The target is the small ribosomal subunit protein bS16 from Pseudomonadota, and the binder is a 126-residue nanobody. Every structure and binding outcome here comes from computation, not measurement.

Target sequence: MAVKIRLARSGGRKKLPFYSVVAADSRMPRDGRFLEKLGYYNPTESFGAQRINLDAEAITKWLEKGAQPSETLQKIFIKEGIGSKKQIAKWTKSIEAKGAIAKAKKEAEEAKKAAEAAAEAAE

Starting nanobody: QVQLQESGGGLVQAGGSLTLSCAVSGLTFRVADYGWFRQAPGKEREFVAAIRRNGGETYYTDSVKGRFTISRDNAKNTVFLQMNSLKPEDTAVYYCAANNIIGPLTDDWEAYFRYWGQGTQVTVSS

Backbone model:
Amino acid sequence: MAVKIRLARSGGRKKLPFYSVVAADSRMPRDGRFLEKLGYYNPTESFGAQRINLDAEAITKWLEKGAQPSETLQKIFIKEGIGSKKQIAKWTKSIEAKGAIAKAKKEAEEAKKAAEAAAEAAE
Amino acid sequence: QVQLQESGGGLVQAGGSLTLSCAVSGLTFRVADYGWFRQAPGKEREFVAAIRRNGGETYYTDSVKGRFTISRDNAKNTVFLQMNSLKPEDTAVYYCAANNIIGPLTDDWEAYFRYWGQGTQVTVSS
Repeated sequence: MAVKIRLARSGGRKKLPFYSVVAADSRMPRDGRFLEKLGYYNPTESFGAQRINLDAEAITKWLEKGAQPSETLQKIFIKEGIGSKKQIAKWTKSIEAKGAIAKAKKEAEEAKKAAEAAAEAAE
Repeated sequence: QVQLQESGGGLVQAGGSLTLSCAVSGLTFRVADYGWFRQAPGKEREFVAAIRRNGGETYYTDSVKGRFTISRDNAKNTVFLQMNSLKPEDTAVYYCAANNIIGPLTDDWEAYFRYWGQGTQVTVSS
């Protein structure tokens, strides 16, 4: 059974949805049933004290069983110190690699625009 | 059934040193934050020190900075408070505390911690 740890919309209004953190079978629909609720993460400031509540014990037990957190939760877990040293290193490396690719694409596009502007000005 | 068992308290002369220990069971030790609090006779319990999960960031109340050191040993499931240059004002019952639920950061350290030990008496004679 492949288990994912992910955000699940569990309430709120259209403009201010409420998200739970859940362990779910990866074969189930995103809005389907989940295996365990692990807390919530709602970074919008209007949630106040309800912005974050994460059961580190329960999350750790799922991670030890091989559950795969979404990238959003990987970032949160790195920040909050949830996960083994090996897991945190793996997630950090993957996130940094994706950021380096995005940065290189952005720099290449800006260099292309600058070269086009310089060529146009020379005419 | 989370248990926090403090030990190492006792009578010590001013200027002396003492190491408190807190044995932790009933939760996964490495994923929790730990703290030490103290309560002097007739006073409110006050924050002394905290140590975070993973990474080991430490926090201290101003009156103990430079004299007290909080540490943790994940292999022994034990939290320590090394107390040096002790003063009569450090006389109190010292409590170990734990939290394995991540919530919003706050400056209310007592509300941050969810599990508490029974306390150990530290008496510093002048």

Numbering runs sequentially along each chain. In the binder's CDR1, Thr28 hydrogen-bonds to target Glu57, Arg30 pairs with target Glu64, and Val31 rests on a target helix. In CDR2, Arg52 and Arg53 engage target Glu80. CDR3 lies along a target strand, with backbone hydrogen bonds from Asn100 to target Ala56 and from Ile102 to target Leu54. Each step mutates the parent, the best binder so far.

## Step 1

Problem: Leu27 grazes target Glu57, Arg52 salt-bridges target Glu80, and Ile101 rests on target Asp55. What follows from leucine 27 to asparagine, arginine 52 to serine and isoleucine 101 to glutamate?

Solution: Predicted affinity falls sharply, and no reliable pose emerges. Losing a salt bridge and putting an acid beside target Asp55 could both contribute.

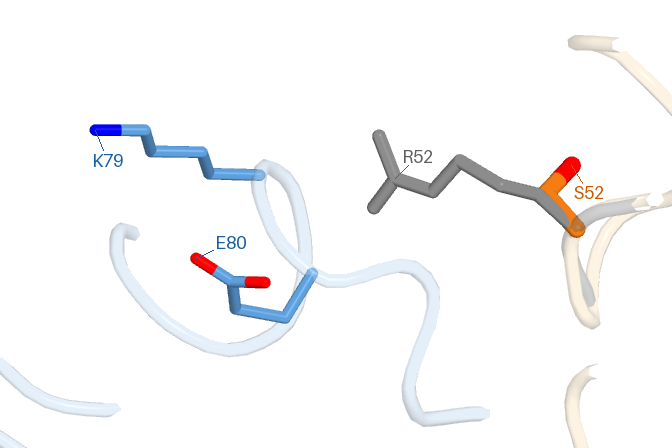
Arginine 52 to serine, overlaid on the parent's pose near target Lys79 and Glu80, with the old side chain gray, the new orange and the target blue. Only one of the repeated predictions is pictured each time, with dashes for its possible hydrogen bonds; the text goes by what most predictions agree on, which may be fewer bonds.

## Step 2

Problem: Thr28 bonds to target Glu57, Gly103 brushes target Ile52, and Pro104 contacts target Ala49 and Ile52. How do threonine 28 to asparagine, glycine 103 to threonine and proline 104 to leucine fare?

Solution: The calculation favors them, making this the parent. Asn28 keeps the backbone bond, Thr103 hydrogen-bonds to the backbone of target Ile52, and Leu104 covers target Arg51 and Ile52. Fuller strand contact may outweigh Arg30's lost salt bridge.

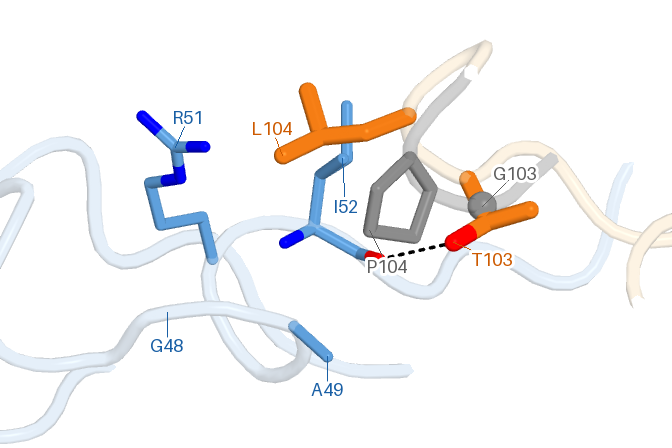
Proline 104 to leucine and glycine 103 to threonine, near target Arg51 and Ile52.

## Step 3

Problem: Asn28 holds target Glu57, Arg30 has no lasting partner, and Leu104 covers target Arg51 and Ile52. What about asparagine 28 to threonine, arginine 30 to serine and leucine 104 to proline?

Solution: Computed binding goes down. Thr28 lacks the backbone bond, Pro104 reaches only target Ile52, and neighboring CDR3 contacts vanish, suggesting a looser loop fit.

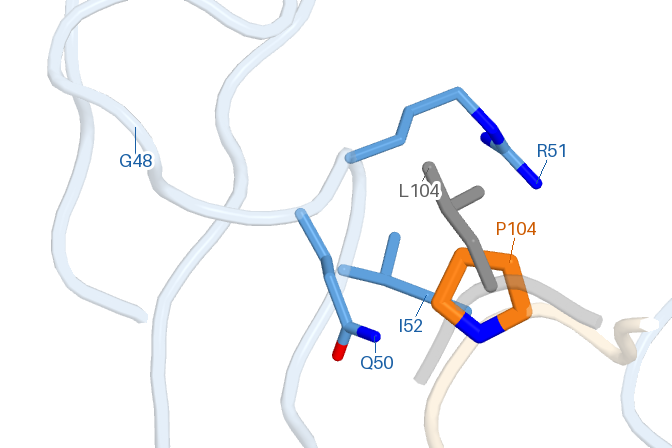
Leucine 104 to proline, near target Arg51 and Ile52.

## Step 4

Problem: Ile101 touches target Asn53, while Leu104 lies on target Arg51 and Ile52. What do isoleucine 101 to leucine and leucine 104 to tyrosine bring?

Solution: A predicted gain, and both carry forward. Leu101 only skims the strand, but Tyr104 contacts target Ala49 and Arg51, hydrogen-bonding to the latter. A polar aromatic plausibly suits arginine, though neither mutation is isolated.

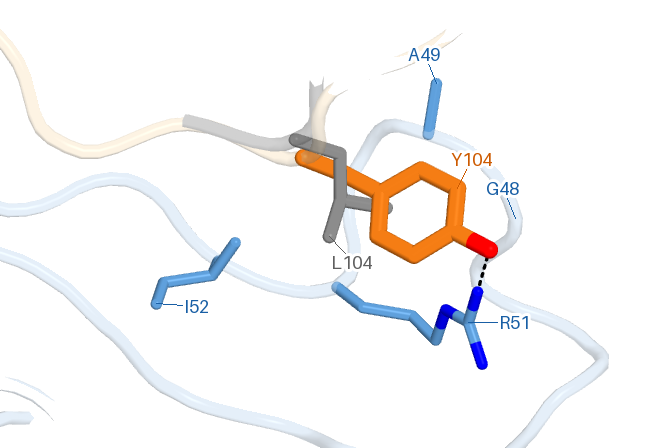
Leucine 104 to tyrosine, near target Ala49 and Arg51.

## Step 5

Problem: Leu101 skims target Asn53 through Asp55, and Tyr104 bonds to target Arg51. Where do leucine 101 to isoleucine and tyrosine 104 to proline lead?

Solution: Predicted affinity is lower. Ile101 contacts target Asn53 and Asp55, and Pro104 touches target Arg51 and Ile52 without hydrogen bonding. Proline's small, rigid ring may fit this edge poorly.

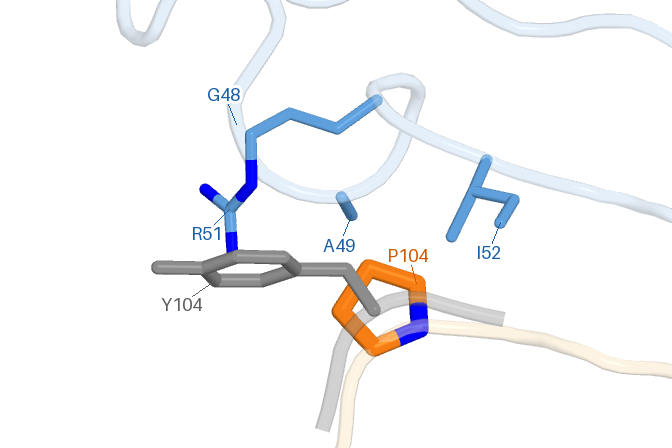
Tyrosine 104 to proline, near target Arg51 and Ile52.

## Step 6

Problem: Arg53 now salt-bridges target Glu80, and Ile102 nestles among target Ile52, Leu54, Ala56 and Glu80. What happens with arginine 53 to tyrosine and isoleucine 102 to leucine?

Solution: They are strongly disfavored, with no dependable pose. Lost charge or altered hydrophobic shape could be responsible.

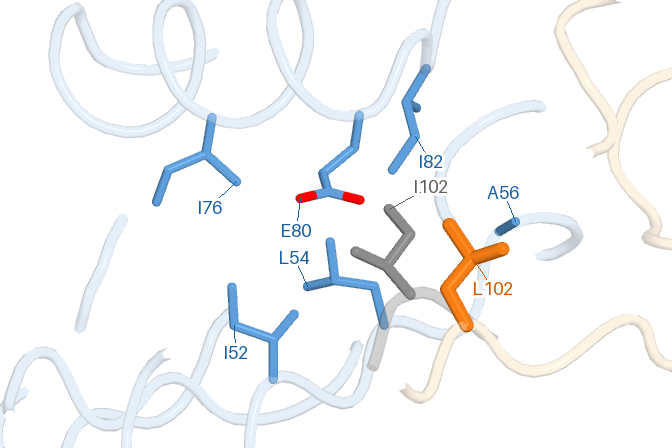
Isoleucine 102 to leucine, among target Ile52, Leu54, Ile76 and Ile82.

## Step 7

Problem: Arg52 pairs with target Glu80, and Asn54 hydrogen-bonds to the backbone of target Lys79. How do arginine 52 to asparagine and asparagine 54 to phenylalanine compare?

Solution: The predicted loss is large and the placement uncertain. Asparagine lacks the charge and phenylalanine the hydrogen-bonding group, probably weakening CDR2's grip.

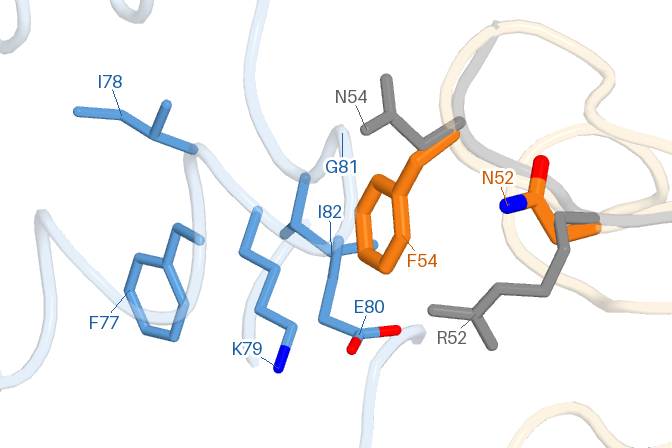
Asparagine 54 to phenylalanine and arginine 52 to asparagine, overlaid on the parent's pose near target Lys79, Glu80 and Gly81.

## Step 8

Problem: Arg52, Asn54 and Tyr104 engage target Glu80, Lys79 and Arg51, respectively. What comes of arginine 52 to tyrosine, asparagine 54 to serine and tyrosine 104 to isoleucine?

Solution: Computed binding drops steeply, leaving no trustworthy pose. Three polar interactions are at risk together, so the cause stays unresolved.

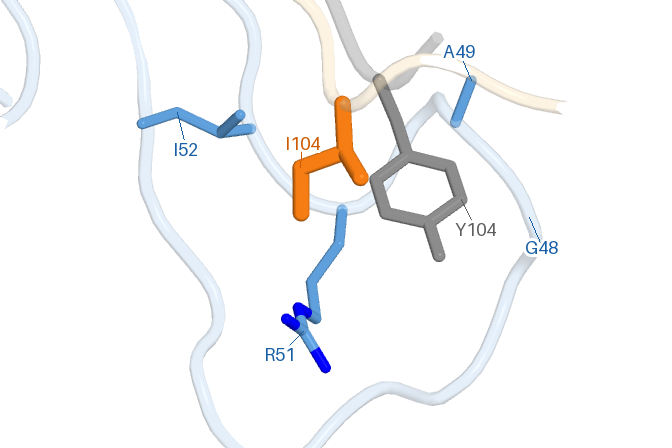
Tyrosine 104 to isoleucine, near target Ala49 and Arg51.

## Step 9

Problem: Leu101 skims the strand, Thr103 touches target Asn53, and Tyr104 bonds to target Arg51. What about leucine 101 to arginine, threonine 103 to isoleucine and tyrosine 104 to leucine?

Solution: Predicted affinity is about the same, so the parent stays. Arg101 hydrogen-bonds to target Asn53 and salt-bridges target Asp55, while Ile103 and Leu104 simply pack. The gains may be offset by losing tyrosine's bond and Ile102's contact with target Ile52.

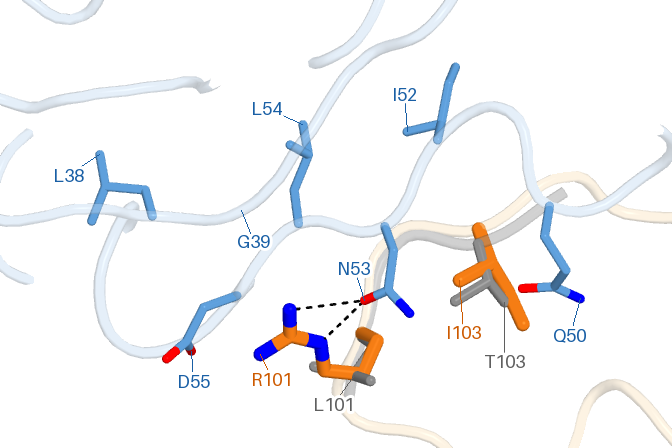
Leucine 101 to arginine and threonine 103 to isoleucine, near target Asn53 and Asp55.

## Step 10

Problem: Asn28 holds target Glu57, and Tyr104 meets target Ala49 and Arg51. What do asparagine 28 to threonine and tyrosine 104 to leucine do?

Solution: Computed binding holds roughly level, and the parent remains. Thr28 keeps the backbone bond, Leu104 touches target Arg51, and Arg30 regains target Glu64. Tyrosine's hydrogen bond seems dispensable here, or compensated.

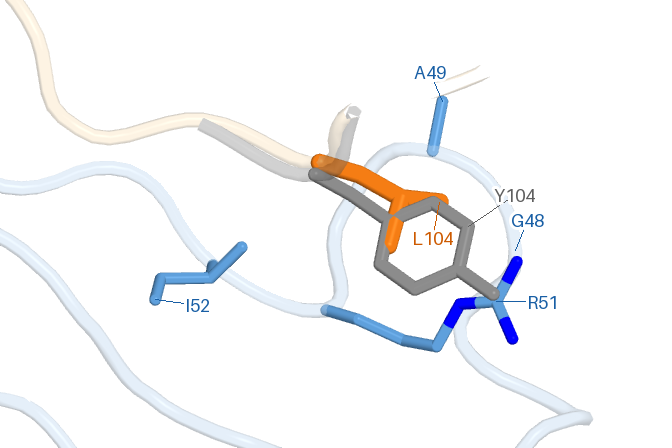
Tyrosine 104 to leucine, near target Ala49 and Arg51.

## Step 11

Problem: Ile102 sits against target Ile52, Leu54, Ala56 and Glu80. What does isoleucine 102 to leucine do alone?

Solution: Predicted affinity decreases greatly, and no pose is convincing. These residues are isomers, so the site apparently reads shape: isoleucine branches next to the backbone, leucine farther out. This mutation could account for step 6 by itself.

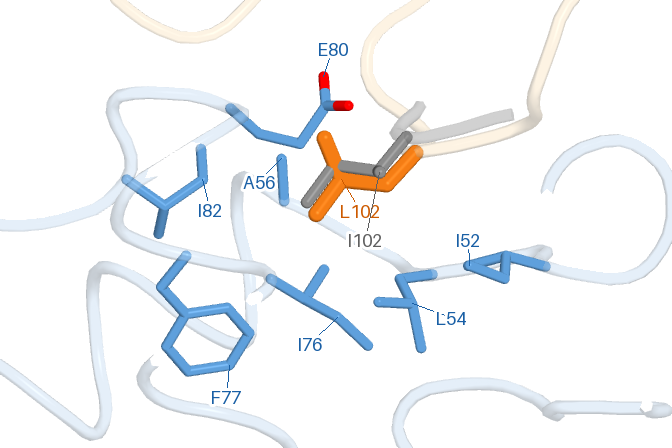
Isoleucine 102 to leucine, among target Ile52, Leu54, Ile76 and Phe77.

## Step 12

Problem: Arg52 pairs with target Glu80, and Tyr104 with target Arg51. What follows from arginine 52 to aspartate and tyrosine 104 to tryptophan?

Solution: The calculation heavily disfavors the pair and finds no reliable placement. Aspartate probably repels target Glu80, while tryptophan's share is unknown.

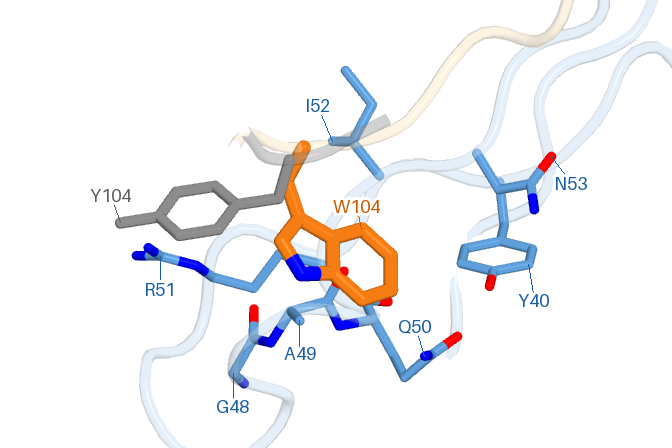
Tyrosine 104 to tryptophan, overlaid on the parent's pose near target Ala49 and Arg51.

## Step 13

Problem: Ile102 contacts target Ile52 and Leu54, bonding to the latter's backbone. How does isoleucine 102 to valine fare?

Solution: It brings a large predicted loss and an uncertain pose. Valine keeps the branching but lacks one carbon, so filling the site probably matters too.

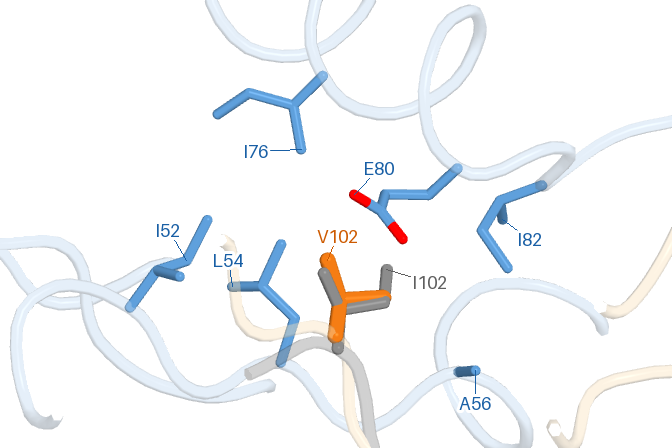
Isoleucine 102 to valine, among target Ile52, Leu54, Ile76 and Ile82.

## Step 14

Problem: Leu27 only grazes target Glu57. What happens with leucine 27 to arginine?

Solution: Predicted affinity is much lower. Arg27 forms no salt bridge, and Asn28 loses its backbone bond to target Glu57. Leucine may support CDR1's shape from within.

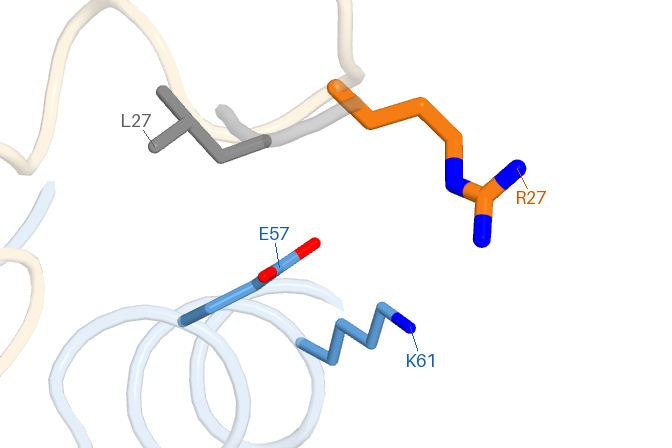
Leucine 27 to arginine, with the parent overlaid on the new pose, near target Glu57 and Lys61.

## Step 15

Problem: Asn28 holds target Glu57, and Arg53 contacts target Glu80 and Ile82. What about asparagine 28 to leucine and arginine 53 to glycine?

Solution: Computed binding plunges, with no credible pose. Both target glutamates lose a polar neighbor, and either loss might matter.

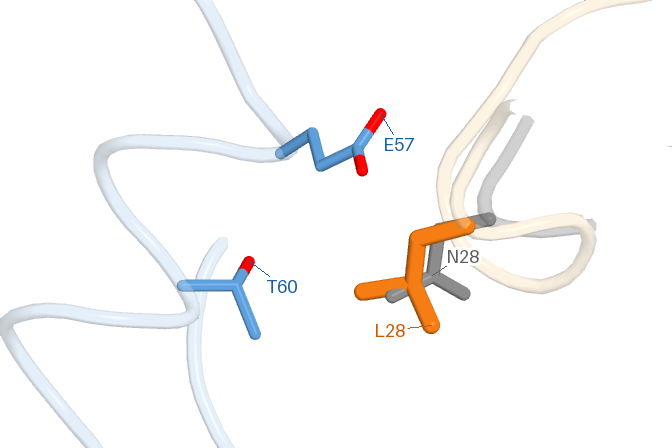
Asparagine 28 to leucine, near target Glu57 and Thr60.

## Step 16

Problem: Leu101 lightly touches target Asn53, Leu54 and Asp55. What does leucine 101 to histidine bring?

Solution: Predicted affinity increases, and this becomes the parent. His101 hydrogen-bonds to target Asn53 and lies against target Leu54 and Asp55, while Ile102 trades target Ala56 for Ile76. A compact polar ring seems to suit this surface.

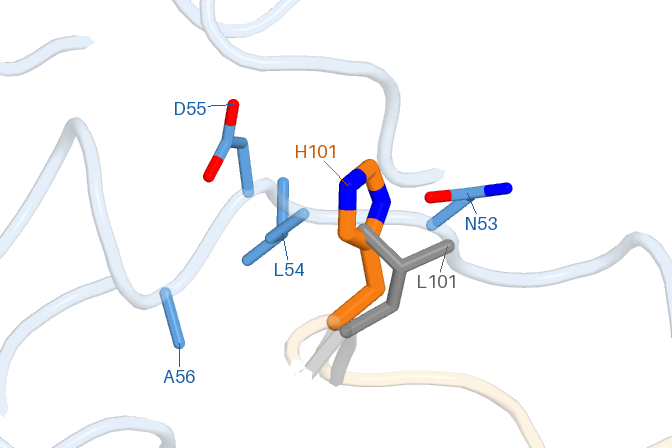
Leucine 101 to histidine, near target Asn53, Leu54 and Asp55.

## Step 17

Problem: Leu27 grazes target Glu57, His101 bonds to target Asn53, and Ile102 reaches target Ile76. Where do leucine 27 to phenylalanine, histidine 101 to lysine and isoleucine 102 to valine lead?

Solution: They are strongly disfavored. Phe27 and Lys101 hardly engage the target, Val102 misses target Ile76, and Asn28 and Asn54 lose hydrogen bonds. Valine is a suspect after step 13, but all three may contribute.

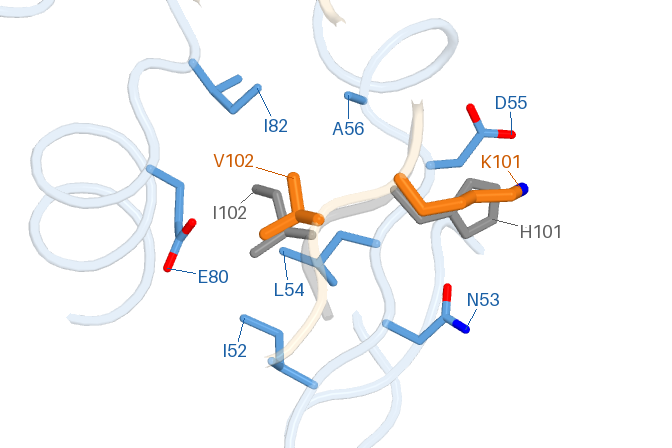
Isoleucine 102 to valine and histidine 101 to lysine, near target Asn53, Leu54 and Asp55.

## What the target asks for

The best design comes from step 16 and carries Asn28, His101, Thr103 and Tyr104. Its predicted affinity is far higher than the starting nanobody's, with a confidently modelled interface.

Final nanobody: QVQLQESGGGLVQAGGSLTLSCAVSGLNFRVADYGWFRQAPGKEREFVAAIRRNGGETYYTDSVKGRFTISRDNAKNTVFLQMNSLKPEDTAVYYCAANNHITYLTDDWEAYFRYWGQGTQVTVSS

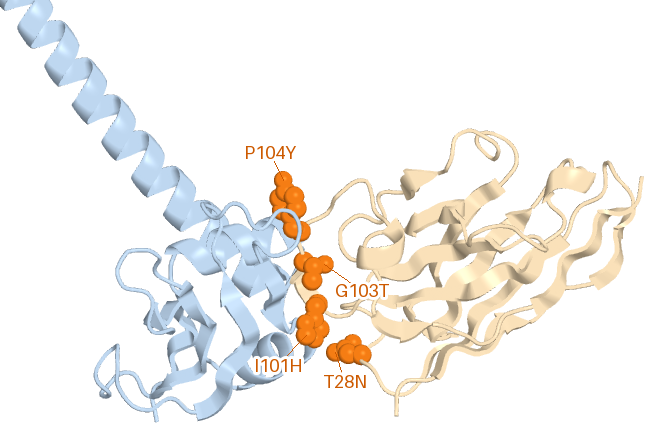
The final complex, with the target pale blue, the binder pale orange and side chains that differ from the start as orange spheres.

The predictions favor a CDR3 paired with the target's backbone and anchored by Ile102, where even leucine or valine is costly. They favor histidine at binder position 101 beside target Asn53, and tyrosine or leucine at 104 against target Arg51, rather than proline. Position 103 appears to accept threonine or isoleucine.

In CDR2, they favor keeping Arg52 and Arg53 facing target Glu80, and Asn54 by target Lys79, although these were only changed in combinations. In CDR1, they favor Leu27, with asparagine or threonine at 28 preserving the backbone bond to target Glu57. Designs that remove these arginines or place acids beside the target's acids are consistently disfavored.